We started from a 94-residue minibinder that laid its second and third helices against the target, a low molecular weight protein arginine phosphatase from Sporosarcina.

The target sequence: MNICFICTGNTCRSPLAEGILKSKQLEGVSVRSAGLYATDGVLISNHSRYLLEKHGMPVTPTSRRFKDRDLAWADLILTMTVAHRDMLRIAVPNESNKILTLKEYVGAAEYDVQDPYGGNPEVYQQTFEELSDQIDVLARKLMGEQK

The starting binder: GLRDEFRRQMRRARRFLRRTFDDEEQRDQGLEMFEFFLRRAMRQFRDDDDDDDDDDDDDDEDDEDGLDDEDAEELFERLFNNFPRFMREIRRRQ

Computed backbone of the complex, before any changes:
Amino acid sequence: MNICFICTGNTCRSPLAEGILKSKQLEGVSVRSAGLYATDGVLISNHSRYLLEKHGMPVTPTSRRFKDRDLAWADLILTMTVAHRDMLRIAVPNESNKILTLKEYVGAAEYDVQDPYGGNPEVYQQTFEELSDQIDVLARKLMGEQK
Amino acid sequence: GLRDEFRRQMRRARRFLRRTFDDEEQRDQGLEMFEFFLRRAMRQFRDDDDDDDDDDDDDDEDDEDGLDDEDAEELFERLFNNFPRFMREIRRRQ
Repeated sequence: MNICFICTGNTCRSPLAEGILKSKQLEGVSVRSAGLYATDGVLISNHSRYLLEKHGMPVTPTSRRFKDRDLAWADLILTMTVAHRDMLRIAVPNESNKILTLKEYVGAAEYDVQDPYGGNPEVYQQTFEELSDQIDVLARKLMGEQK
Repeated sequence: GLRDEFRRQMRRARRFLRRTFDDEEQRDQGLEMFEFFLRRAMRQFRDDDDDDDDDDDDDDEDDEDGLDDEDAEELFERLFNNFPRFMREIRRRQ
């Protein structure tokens, strides 16, 4: 199962989500991330890299722009916000069923993961903890026999 | 038609970007992003239908589209309503 996390720049939120899910080493699950407004090869936020390294999680060190090949590769596209989801769904309506926010997919009451950009380390820590909680649920959903 | 609507939407995006960003590189990147999504959205109205392969240029007249109706206009308005929200987030990062 191929999962692509999406945020705006692929430097703050979606690299965290990618590393967290990769660290669970789920069989049959491949993970990547990209950004809708991103430049290939830009270093991810130092705060995001620090949090992943501190927890011994995999780090993809540079950003990537979302491309048609990512759309084709992904079985599931999990966005950080509703705005990301809606932009993608509008552009590719025939594939809308595989494009959801992360928090929507796991049944959370609110669908957006707040952007920590410009925040201090505590804001990034809060984002990391939220993503960790949501991705724990995601991992159970992926491994629980849902098909 | 769809070509005129594409140009119109690109002009709207360009005007928004000029009002929102002073940096030309950021404006160009934002416009490239918008174009990527706009072109894919427009494929829904151009490609399908039954494509006989044989004729293509003869019947098509630019500019007349009303055939795509409310669906196309609604889609472009939804795309354009989402685009500024993204770009304001990006501006905050600058």

Every structure and binding effect described here was predicted by computation, and none was measured in a laboratory.

In the middle of the interface, the binder's Phe37, Leu79 and Phe86 covered a largely hydrophobic patch that included the target's Leu36, Met87, Ile90 and Ala91. Both binder helices also touched Tyr37, on a target loop. Around this core, binder Arg40 formed a salt bridge with target Asp68, while binder Glu89 and Arg93 paired with the target's Arg13 and Asp115. Each step was made on the best design so far, which we'll call the baseline, and judged against it.

The first step was Q44S, in the binder's second helix, and the bottom line was that predicted binding was essentially unaffected. Serine rested against the target's Pro93 just as glutamine had, suggesting that this contact did not need a long side chain. A new backbone hydrogen bond between binder Ala41 and target Ala91 brought no clear advantage, and Gln44 stayed.

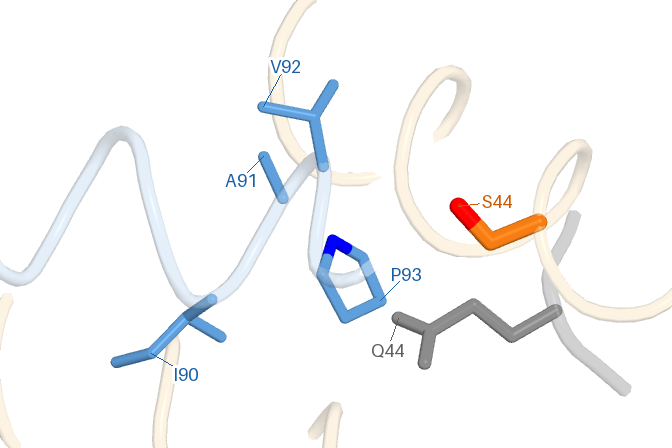
Q44S beside the target's Ile90, Ala91, Val92 and Pro93, with the old side chain in gray, the new one in orange and target residues in blue. Here and below, any dashes link polar atoms that lie close in one sampled model; a bond that most other predictions lack is treated as absent in the text.

In this binder, Q44N did not appreciably alter predicted binding either. Asparagine, a shorter version of the original amide, kept the contact with target Pro93. The position seemed indifferent among these polar side chains, and the baseline stood.

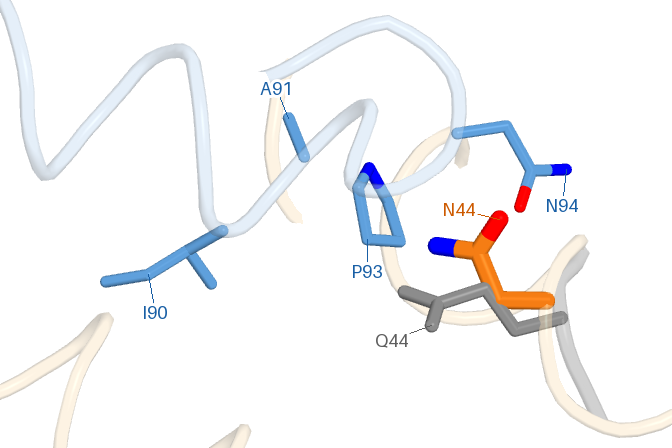
Q44N near the target's Ile90, Ala91, Pro93 and Asn94.

Next came F37L, in the same helix: no real change in predicted binding. Phenylalanine had touched the target's Leu36, Met87, Leu88 and Ala91, whereas leucine reached only Met87 and Ala91. Binder Glu89 lost its polar links to target Thr8 and Arg13, but binder Phe36 and Arg40 gained contacts with target Lys67 and Val92. Gains and losses may have cancelled, and Phe37 was retained.

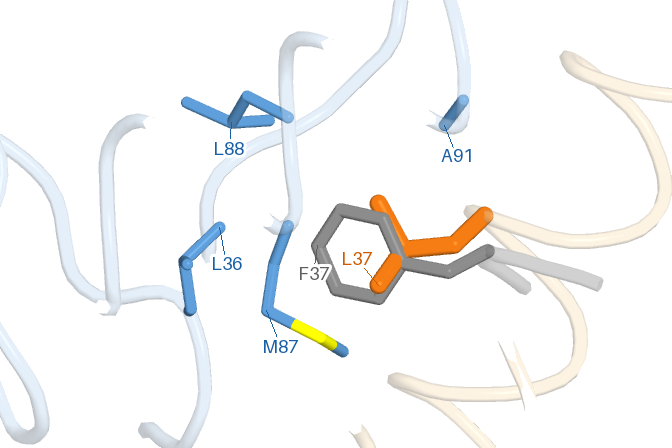
F37L among the target's Leu36, Met87, Leu88 and Ala91.

Q29R, earlier in that helix, produced roughly equivalent modelled binding when compared with the baseline. Arginine still lay against target Tyr37 and added a hydrogen bond to target Thr39. Meanwhile, binder Phe86 left target Leu36 and binder Glu89 again lost its polar links, perhaps offsetting the new bond. The substitution was not kept.

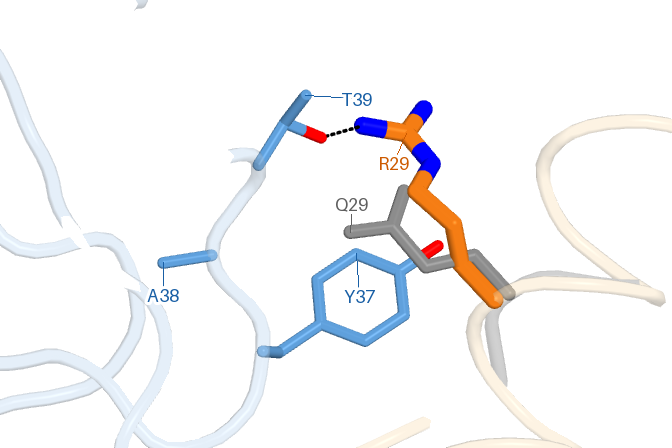
Q29R alongside the target's Tyr37, Ala38 and Thr39.

The variant with F86L and I90L, both in the third helix, was expected to bind about as well as the baseline. Leu86 held on to the target's Ala83, His84 and Met87 but not Leu36, while Leu90 met target Thr8 and Tyr37 as isoleucine had. Keeping both positions hydrophobic apparently preserved enough packing, but the pair was not carried forward.

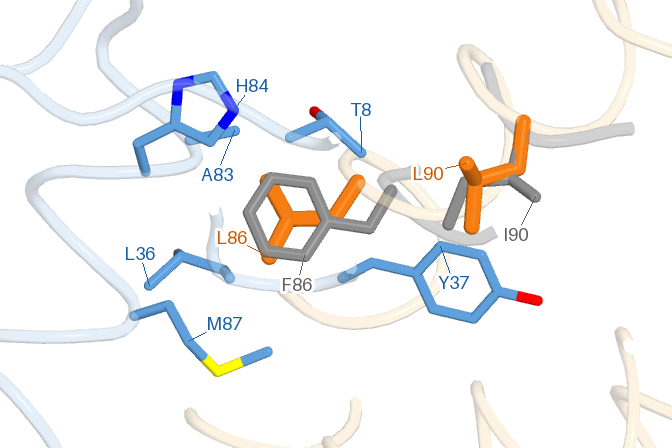
F86L and I90L with the target's Thr8, Leu36, Tyr37, Ala83, His84 and Met87.

The bottom line on N82L with F86E, also in the third helix, was far poorer predicted binding. Asn82 had only grazed the target's Asp86, Met87 and Ile90, while Phe86 had sat on the central patch. The variant could not be placed reliably, so there were no new contacts to read. Burying a carboxylate beside target Leu36 and Met87 would plausibly be costly, although this step did not separate the two substitutions. Both were dropped.

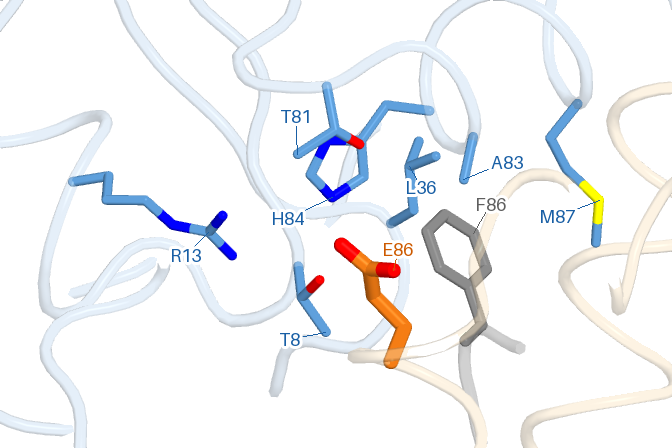
F86E, with the variant laid onto the earlier design's pose, near target residues including Leu36, Ala83, His84 and Met87.

In this binder, L75R boosted predicted binding. Leucine, early in the third helix, had touched only the target's Ile90, and arginine kept that contact while extending to target Pro93. Arginine has a long hydrocarbon stem that can lie along a nonpolar surface while its charged tip stays in water, which may explain the gain. This design became the baseline.

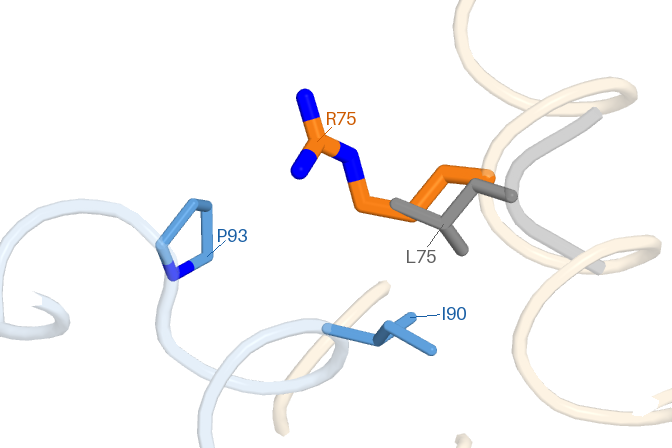
L75R beside the target's Ile90 and Pro93.

Then F37H, back in the second helix: a worse binder, by prediction. Histidine touched the target's Tyr37 and Met87, giving up phenylalanine's contacts with target Leu36, Leu88 and Ala91. Nearby contacts shifted too, with binder Gln26 and Gln29 letting go of target Tyr37. Since the smaller leucine had been tolerated here, polarity seemed a likelier cause than size. Phe37 stayed.

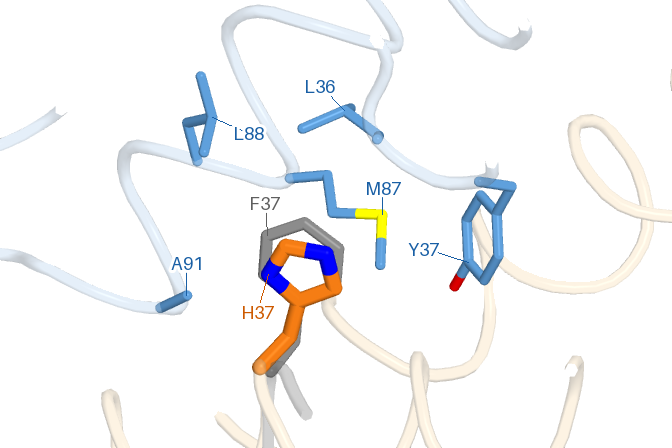
F37H among the target's Leu36, Tyr37, Met87, Leu88 and Ala91.

Q44M with R93E, when compared with the baseline, produced looser computed binding. Met44 kept the usual contact with target Pro93. Near the binder's C-terminus, Arg93 had paired with target Asp115 and leaned on target Tyr117, but Glu93 found no lasting partner. Binder Arg75 also slipped off target Ile90. Reversing the charge beside an aspartate was the more plausible culprit, though neither substitution was tested alone, and both were discarded.

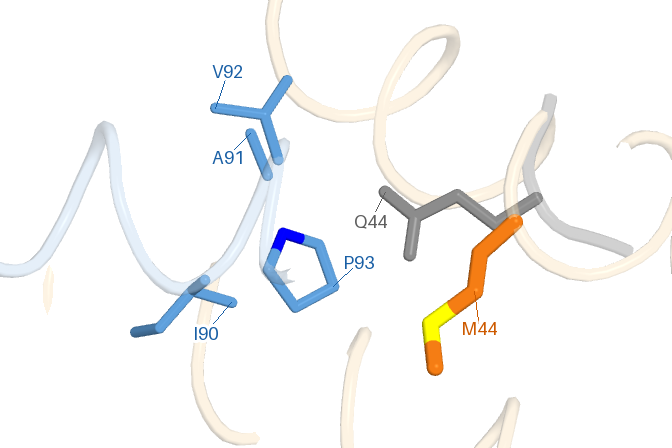
Q44M near the target's Ile90, Ala91, Val92 and Pro93.

The variant carrying I90V and R93N was predicted to bind about as well as the baseline. Valine kept target Tyr37 but fell short of target Thr8. Asparagine traded the salt bridge to target Asp115 for a hydrogen bond, still touched target Tyr117, and removed a positive charge from beside target Arg13. A neutral hydrogen-bond donor therefore seemed adequate here, but the baseline did not change.

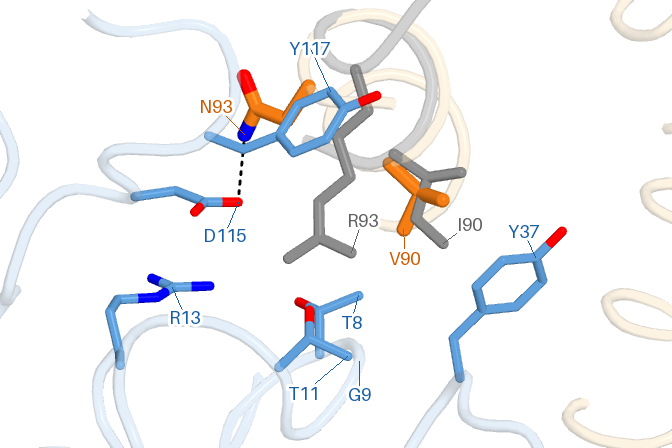
R93N and I90V with target residues including Thr8, Arg13, Tyr37, Asp115 and Tyr117.

For G30F with N82W, one in each contacting helix, the bottom line was much poorer predicted binding. Gly30 had just brushed target Tyr37, and Asn82 in this baseline lay against target Met87 and Ile90. With both aromatic side chains present, no trustworthy binding arrangement emerged. Either might have been too bulky for its space, and neither was kept.

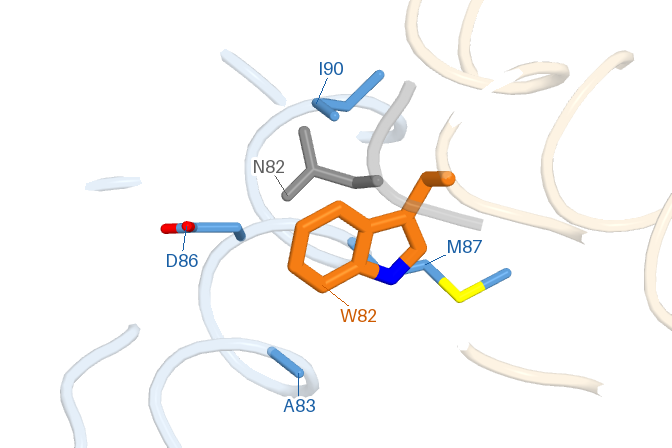
N82W with the target's Ala83, Asp86, Met87 and Ile90.

In the binder's acidic loop, D53E did not noticeably alter predicted binding. Neither aspartate nor glutamate made a persistent contact with the target, so little would be expected from such a conservative swap. Binder Phe86 picked up target Ala83, but the baseline remained.

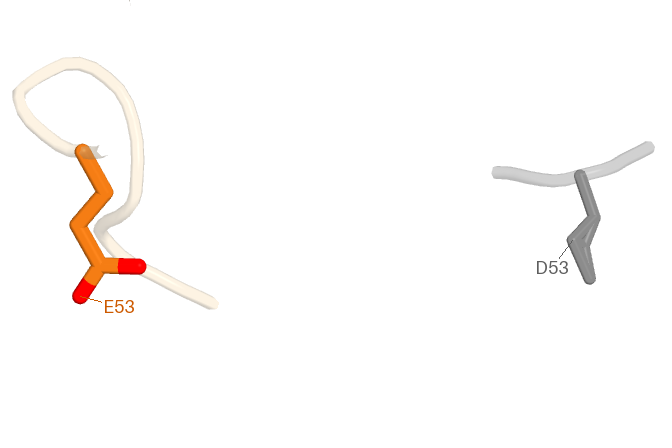
D53E, with the old binder laid onto the new pose and no target residue close enough to draw.

On to A41I, in the second helix: little change in modelled binding. Alanine had scarcely reached the target's Ile90 and Ala91, and isoleucine settled against both. The contacts did not explain why this extra packing brought no benefit. Ala41 stayed.

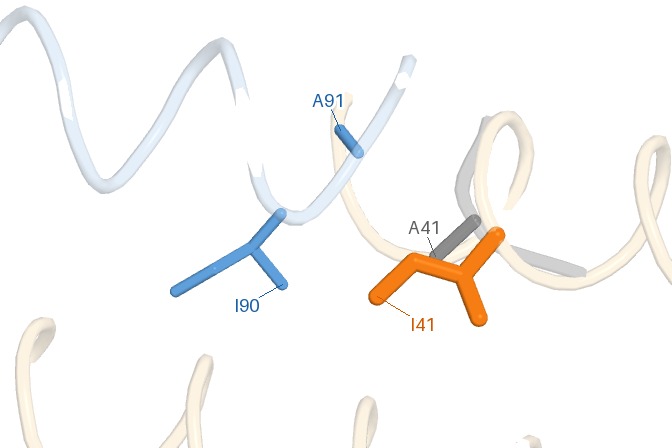
A41I beside the target's Ile90 and Ala91.

M33Q with R78K, when compared with the baseline, produced far tighter predicted binding. In the second helix, Met33 had rested on target Leu36 and Tyr37. Glutamine kept both, reached target Arg65, and hydrogen-bonded to the backbone of target Leu36 and Phe66. In the third helix, Lys78 touched target Ile90 as arginine had. Binder Phe37 and Phe83 gained contact with target Tyr37, while binder Gln26 and Gln29 lost it. An amide satisfying the backbone of the target's loops was an appealing explanation, but neither substitution was tested separately. Both entered the baseline, joining L75R.

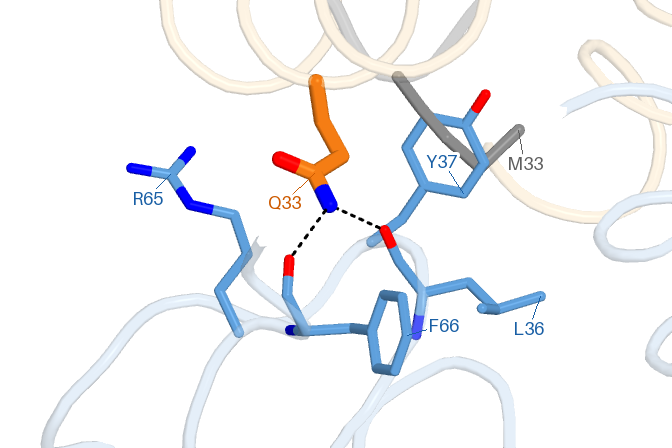
M33Q among the target's Leu36, Tyr37, Arg65 and Phe66.

The R40L variant was expected to bind the target more avidly than that new baseline. Arg40, in the second helix, had paired with target Asp68 and touched target Val92. Leucine gave up the salt bridge and nestled against target Ala91 and Val92, a surface that probably suited a nonpolar side chain, while Asp68 had a partner in binder Arg43. Binder Gln26 and Gln29 returned to target Tyr37, and binder Gln33 kept only its contacts with target Leu36, so the gain may not have been purely local. R40L was kept.

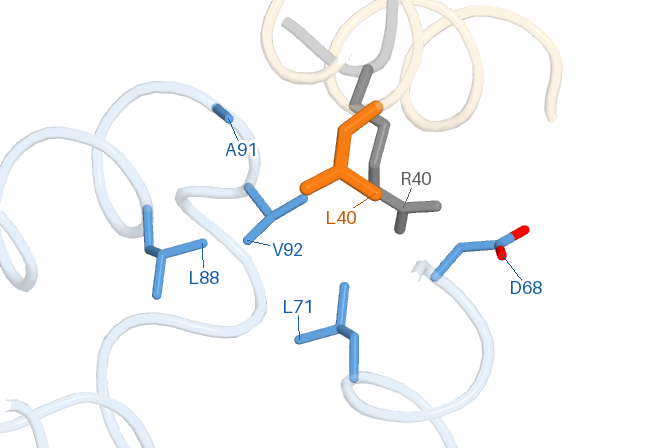
R40L with the target's Asp68, Leu71, Leu88, Ala91 and Val92.

That left the best design overall, carrying M33Q, R40L, L75R and R78K. It was predicted to bind far better than the starting design, with a confidently modelled interface.

The final binder: GLRDEFRRQMRRARRFLRRTFDDEEQRDQGLEQFEFFLRLAMRQFRDDDDDDDDDDDDDDEDDEDGLDDEDAEERFEKLFNNFPRFMREIRRRQ

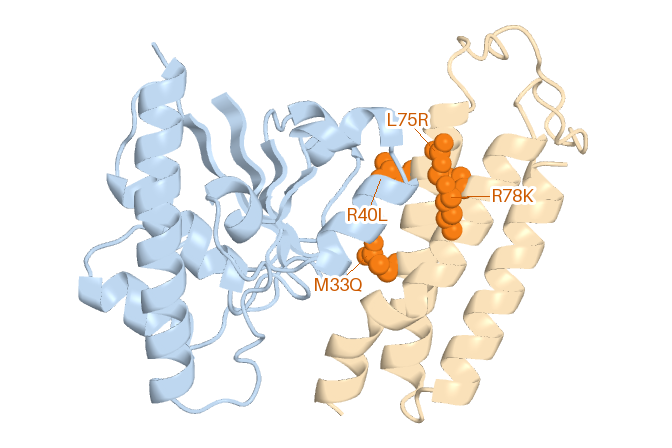
The whole final complex, with the target in pale blue, the binder in pale orange and the side chains that differ from the start as orange spheres.

So what did this target want from a binder? The predictions favored a hydrophobic center, with binder positions 37 and 86 over the target's Leu36 and Met87, and position 90 against its Tyr37. Leucine was tolerated at each. Around that center, they favored leucine at binder position 40 against target Ala91 and Val92, and arginine at 75 stretching across target Ile90 and Pro93. The largest predicted gain came from glutamine at 33, bonded to target loop backbone, together with lysine at 78. At binder position 93, arginine or asparagine could engage target Asp115 and Tyr117, while the single changes at 29, 41, 44 and 53 offered little.

The predictions argued against polar histidine at binder position 37. With less certainty, because these came as pairs, they also argued against an acid at 86 or 93, and against bulky side chains at 30 or 82.